Mutating a minibinder against a RelE/StbE family toxin

The target is a RelE/StbE family addiction module toxin from Bacillota, or possibly one domain of it. The site is a mostly helical surface that mixes charged and nonpolar side chains, with some strand and loop residues alongside.

Target sequence: MCYRQGMEKPKFDFIRRKDGSSEFEDFLNSIPEKDAAKLLAVIKRSEEHGLLVAQRMEWVKKLDSDLYELRSKVGSNIQRAIYFQKVGNEYLITHGFTKKQQRTPRSEIEHARRMREEYEKGNNYE

Starting binder, 65 residues: ENDPEVDKAMAKIKRMSTDELKRTLAILEQMKEYYASRGLANSVDGNRVAILIAFAEYLLKKRAQ

This is the structural model for those sequences.
Amino acid sequence: MCYRQGMEKPKFDFIRRKDGSSEFEDFLNSIPEKDAAKLLAVIKRSEEHGLLVAQRMEWVKKLDSDLYELRSKVGSNIQRAIYFQKVGNEYLITHGFTKKQQRTPRSEIEHARRMREEYEKGNNYE
Amino acid sequence: ENDPEVDKAMAKIKRMSTDELKRTLAILEQMKEYYASRGLANSVDGNRVAILIAFAEYLLKKRAQ
Repeated sequence: MCYRQGMEKPKFDFIRRKDGSSEFEDFLNSIPEKDAAKLLAVIKRSEEHGLLVAQRMEWVKKLDSDLYELRSKVGSNIQRAIYFQKVGNEYLITHGFTKKQQRTPRSEIEHARRMREEYEKGNNYE
Repeated sequence: ENDPEVDKAMAKIKRMSTDELKRTLAILEQMKEYYASRGLANSVDGNRVAILIAFAEYLLKKRAQ
């Protein structure tokens, strides 16, 4: 049951390298601007409406090992961003990729897992 | 999907100065609030505004780097 939209709303941020750059921002710069804008809109709407609504709208989906994905598309261009729970209502996006298969490739899941581990150790990421 | 109105608006936003873009973002946020208050956040117009806000914020952040 949802009491208030402002309670328990998720907050998404990006994992950053020590120099402040972000693999996710690199991804956004590498895809068409409309695809990037739509993925960013999905992130913002997930924050505004909460994760139960986001799941119902298929904006997010659970993956393996406590990883999740944000989901958007423009025509046949399918974009994904993998994220994990940092603490409480705070979530970190590890990276994005263009999906070319029905299922999220294991390599992308493993990449996100390694980024999470390095972040949690305080290595390479902030 | 193709949305010519979003495409046109994005092209216009892309050409704006940083000051114009900040003012436009404030207007877009007011439009978002208007649609949300009427239960129209997920309407065609609500979706368009959400995309344009995200694009404007992205551009502002990119220009600040």

All structures here are predicted, and the outcomes come from scoring their interfaces, not from measurement. Each step mutates the binder and is compared with the running best, initially the starting design. Only improvements carry forward.

Step 1 is p.Glu1Val/Asp7Glu/Ala50Val/Ala54Glu. Binder Glu1 grazes target Val74 and Gly75, Asp7 salt-bridges target Lys34, Ala50 rests on target Arg45, and Ala54 sits against target Leu40 and Ala41. Predicted binding is reduced, and no reliable pose emerges. A charged glutamate probably suits that nonpolar patch poorly, though any of the four mutations could contribute.

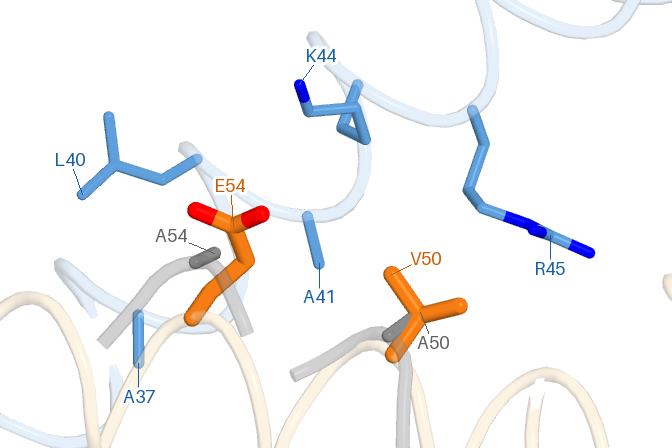
Binder p.Ala50Val/Ala54Glu near target Leu40, Ala41 and Arg45, with old side chains gray, new ones orange and target residues blue. In every panel, a dashed line is a polar contact in that particular model; the text counts only contacts that most of the models share.

Step 2, p.Glu1Asp/Asp3Asn/Lys32Arg/Ala54Thr, changes two lightly engaged loop residues, the lysine paired with target Glu48, and the alanine facing target Leu40 and Ala41. It scores far below the running best, with its placement uncertain. Branched threonine may be too bulky where alanine fits.

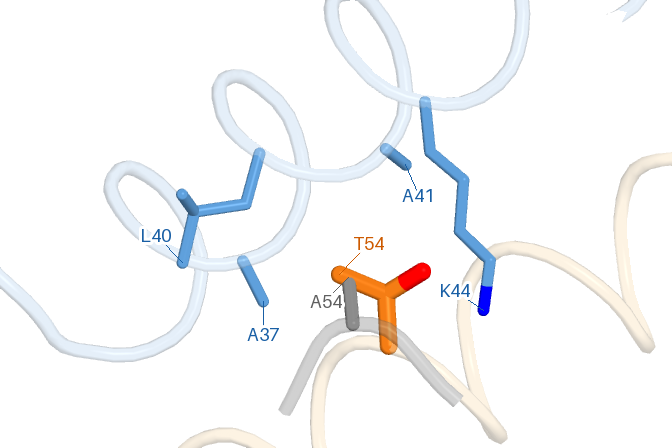
Binder p.Ala54Thr beside target Ala37, Leu40 and Ala41.

Step 3 is p.Phe55Leu/Lys61Asp, in helix 3. Binder Phe55 covers target Glu33 and Ala37, while Lys61 salt-bridges target Glu25 near the like-charged target Arg16. Predicted binding is greatly reduced, and the complex is unresolved. Aspartate would turn attraction to Glu25 into repulsion, a plausible cause.

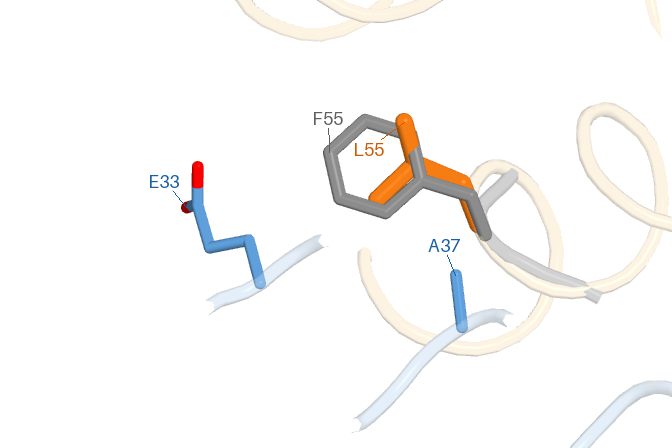
Binder p.Phe55Leu, overlaid on the earlier pose, with target Glu33 and Ala37.

Step 4 is p.Glu1Leu/Met10Ser/Asn42Glu/Lys62His. Binder Met10 lies against target Glu33 and Lys34, Asn42 hydrogen-bonds target Arg45, and the other two make only glancing contact. The set is predicted to diminish binding sharply. There is no dependable pose to inspect, but serine presumably gives up methionine's packing.

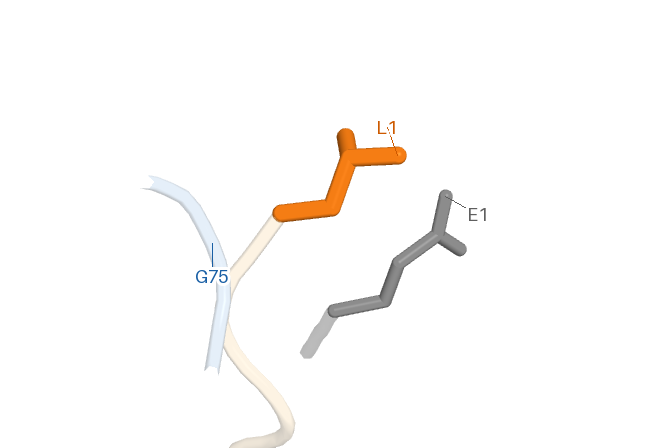
Binder p.Glu1Leu near target Gly75.

Step 5, p.Met10Phe/Glu57Arg, replaces that same methionine and the helix 3 glutamate paired with target Lys44. It scores far below the running best and cannot be placed reliably. Arginine may repel Lys44, and a rigid ring may fit worse than flexible methionine.

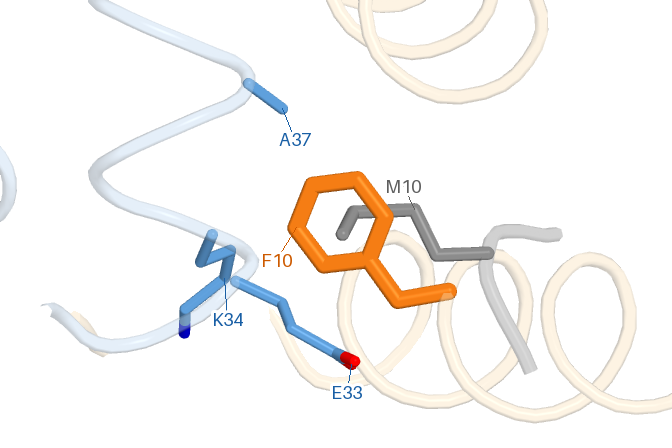
Binder p.Met10Phe with target Glu33, Lys34 and Ala37.

Step 6 is p.Glu29Leu/Lys32Arg, in helix 2. Binder Glu29 brushes target Lys44, and Lys32 sits near that lysine while pairing with target Glu48. Predicted binding is essentially unchanged, so neither mutation is kept. Leu29 makes no lasting contact, and Arg32 preserves the salt bridge, which likely explains the tie.

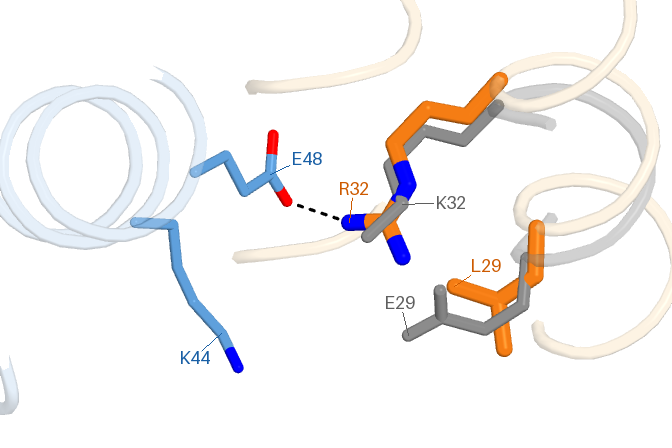
Binder p.Glu29Leu/Lys32Arg with target Lys44 and Glu48.

Step 7 is p.Ala41Val/Tyr58Trp. Binder Ala41, in a loop, hydrogen-bonds target Arg45 through its backbone. Binder Tyr58, in helix 3, lies on target Leu28 and Leu40 and hydrogen-bonds target Asn29. Predicted binding is greatly improved, making this the running best. Trp58 contacts both leucines and target Glu25, Val41 keeps the backbone bond and adds target His49, and binder Ile51 now meets target Lys38. Broader packing seems to outweigh the lost hydrogen bond, although the two mutations are not separated.

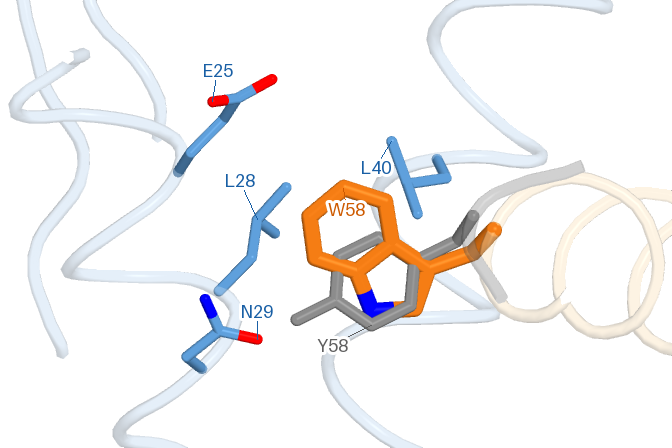
Binder p.Tyr58Trp among target Glu25, Leu28, Asn29 and Leu40.

Step 8 is p.Val6Ile/Ala50Val/Ile51Glu/Ala54Leu. The old residues touch, respectively, target Lys34, Arg45, Lys38, and the Leu40 and Ala41 patch. The variant scores far below the running best, with no convincing pose. All three larger residues at binder position 54 have now appeared in losing sets, suggesting limited room there.

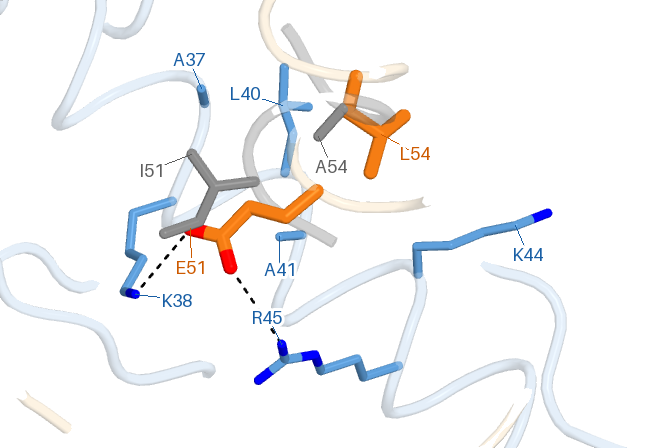
Binder p.Ile51Glu/Ala54Leu with target Lys38, Leu40 and Ala41.

Step 9 is p.Val41Ala/Ala50Leu/Phe55His/Trp58Phe. Binder Val41 touches target Arg45 and His49, Ala50 meets that same arginine, Phe55 covers target Glu33 and Ala37, and Trp58 spans target Glu25, Leu28 and Leu40. Predicted binding is strongly reduced. Ala41 only skims His49, Leu50 and His55 retain the old partners, and His55 adds a hydrogen bond to Glu33. Phe58 keeps the leucines but trades Glu25 for target Glu33 and Ala36, while binder Met10 loses Glu33. The smaller ring at 58 may matter, but the contacts do not clearly explain so large a drop.

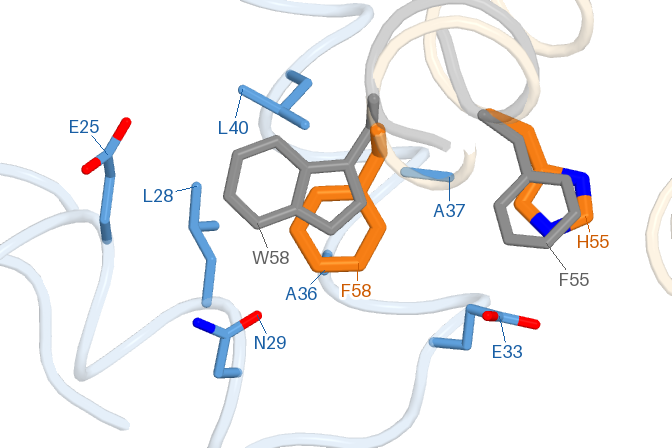
Binder p.Phe55His/Trp58Phe with target Glu25, Leu28, Glu33 and Leu40.

Step 10 is p.Asn42Phe alone. In the running best, this loop asparagine only grazes target Arg45, Met57 and Trp59. The mutation is predicted to boost binding and is kept. Phe42 presses against all three plus target His49, probably because an aromatic ring covers this largely nonpolar patch better than a small amide.

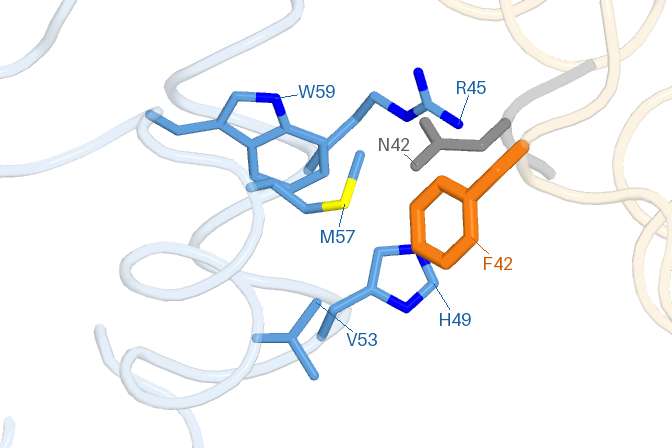
Binder p.Asn42Phe among target Arg45, His49, Met57 and Trp59.

Step 11 is p.Asp3Tyr/Val41Ala/Phe55His/Lys61Tyr. Binder Asp3 brushes target Lys34, Val41 and Phe55 sit as they did before step 9, and Lys61 lies near target Arg16 and Glu25. Predicted binding is improved, and all four carry forward. Tyr61 hydrogen-bonds both Arg16 and Glu25. Tyr3 leans on target Lys38 and Val74 and makes a backbone hydrogen bond to Lys34. Binder Glu1 and Asn2 gain backbone bonds to target Gly75 and Lys34, respectively, and binder Ala54 reaches target Ala37. Ala41 keeps just its backbone bond, and His55 makes little contact. An anchored N-terminus and less repulsion from Arg16 could both contribute.

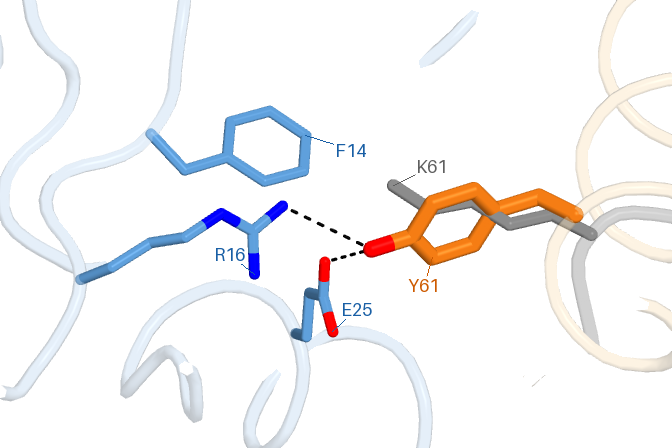
Binder p.Lys61Tyr with target Phe14, Arg16 and Glu25.

Step 12, p.Lys32His, replaces the lysine that pairs with target Glu48 close to target Lys44. It scores about level with the running best and is not retained. His32 hydrogen-bonds Glu48, so losing the salt bridge may be offset by easing the repulsion.

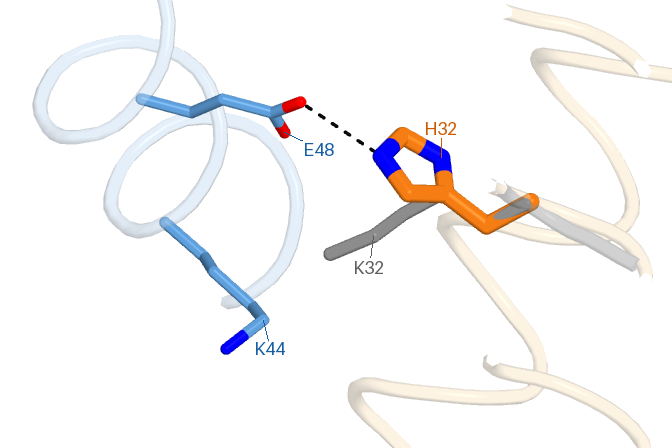
Binder p.Lys32His with target Lys44 and Glu48.

Step 13, p.Asn47Met, changes a helix 3 residue hydrogen-bonded to target Arg45. Predicted binding is about unchanged, and asparagine stays. Met47 contacts target Lys38 and Trp59, and binder Phe42 gains target Val53, but binder Tyr3 loses target Val74. The gains and losses seem to cancel.

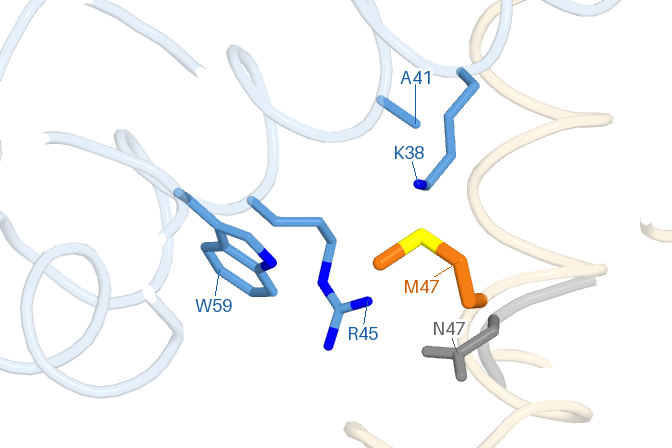
Binder p.Asn47Met with target Lys38, Arg45 and Trp59.

Step 14 is p.Lys14Asn/Ala41Lys/Glu57Trp/Tyr61Glu. Binder Lys14 and Glu57 salt-bridge target Glu33 and Lys44, respectively, Ala41 bonds to target Arg45, and Tyr61 links target Arg16 and Glu25. Predicted binding is much reduced, leaving no trustworthy pose. Removing two salt bridges while putting an acid beside Glu25 is a likely reason.

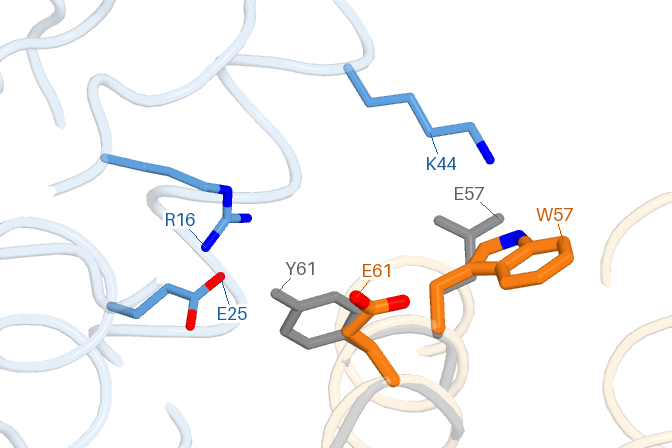
Binder p.Glu57Trp/Tyr61Glu, overlaid on the earlier pose, with target Arg16, Glu25 and Lys44.

Step 15 is p.Glu1Asp/Lys32His/Phe42Leu/Tyr61Lys. The old residues engage, in order, target Gly75, Glu48, the patch around Trp59, and the Arg16 and Glu25 pair. Together the mutations are predicted to diminish binding greatly. Leu42 holds only target His49 and Trp59, Lys61 pairs with Glu25 but again sits near Arg16, and His32 hydrogen-bonds Glu48. Asp1 loses the backbone bond and binder Tyr3 loses its contacts, though binder Asp7 gains packing against target Lys34. The cost probably lies outside position 32, since histidine alone is neutral there.

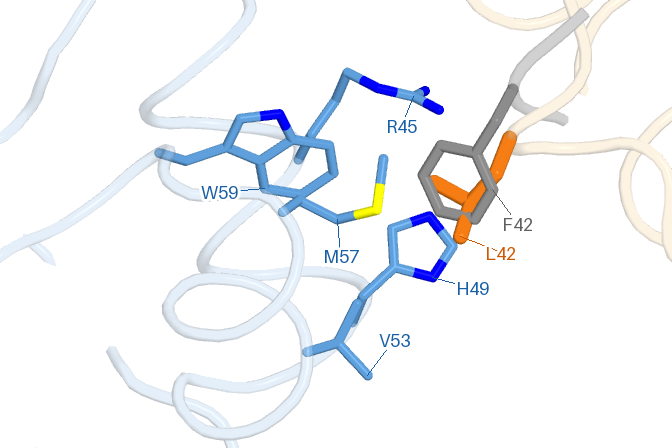
Binder p.Phe42Leu with target Arg45, His49, Met57 and Trp59.

Step 16 is p.Tyr3Phe/Lys32Arg/Ala41Val/Ile53Val. Binder Tyr3 engages target Lys34, Lys38 and Val74, Lys32 pairs with target Glu48, Ala41 bonds to target Arg45, and Ile53 skims target Lys44. The variant scores below the running best. Arg32 keeps the bridge, Val41 adds target His49 and Val53 settles against Lys44, but Phe3 hardly reaches Lys34 and the binder's first three residues lose their backbone bonds. The tyrosine hydroxyl may help position this segment.

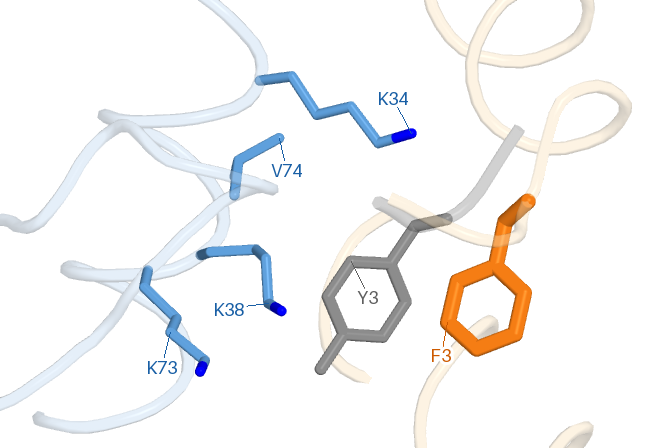
Binder p.Tyr3Phe with target Lys34, Lys38, Lys73 and Val74.

The overall best is the step 11 design, which scores far above the start and has a confidently predicted interface. Its net mutations are p.Asp3Tyr/Asn42Phe/Phe55His/Tyr58Trp/Lys61Tyr.

Final sequence: ENYPEVDKAMAKIKRMSTDELKRTLAILEQMKEYYASRGLAFSVDGNRVAILIAHAEWLLYKRAQ

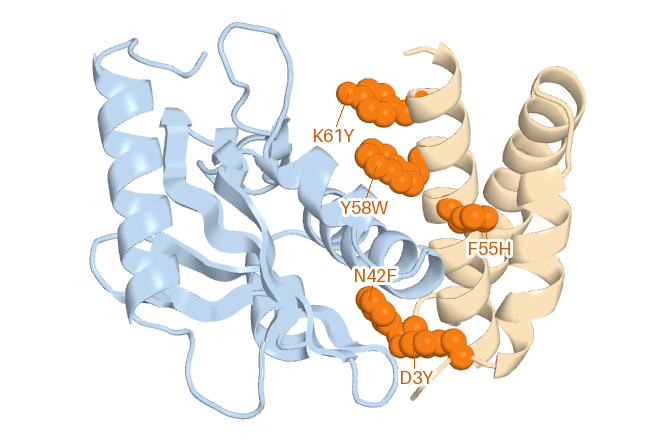
The final complex, with the target pale blue, the binder pale orange and side chains that differ from the start as orange spheres.

For this target, the predictions favor large aromatic side chains around a closely fitting helix 3. The clearest evidence is for binder Phe42 against target Arg45, His49, Met57 and Trp59. Grouped mutations also support binder Trp58 on target Leu28 and Leu40, Tyr61 between target Arg16 and Glu25, and Tyr3 by target Lys38 and Val74.

They also favor keeping small alanines at binder positions 50 and 54, nonpolar Met10 and Ile51, and the salt bridges from binder Asp7, Lys14 and Glu57 to target Lys34, Glu33 and Lys44, respectively. Binder positions 32 and 47 tolerate the replacements tried, and 41 accepts alanine or valine. Bulk at 54, an acid at 61, loss of the acid at 57 and a loosened N-terminus all look worth avoiding, though each accompanies reduced predicted binding only in variants with several mutations.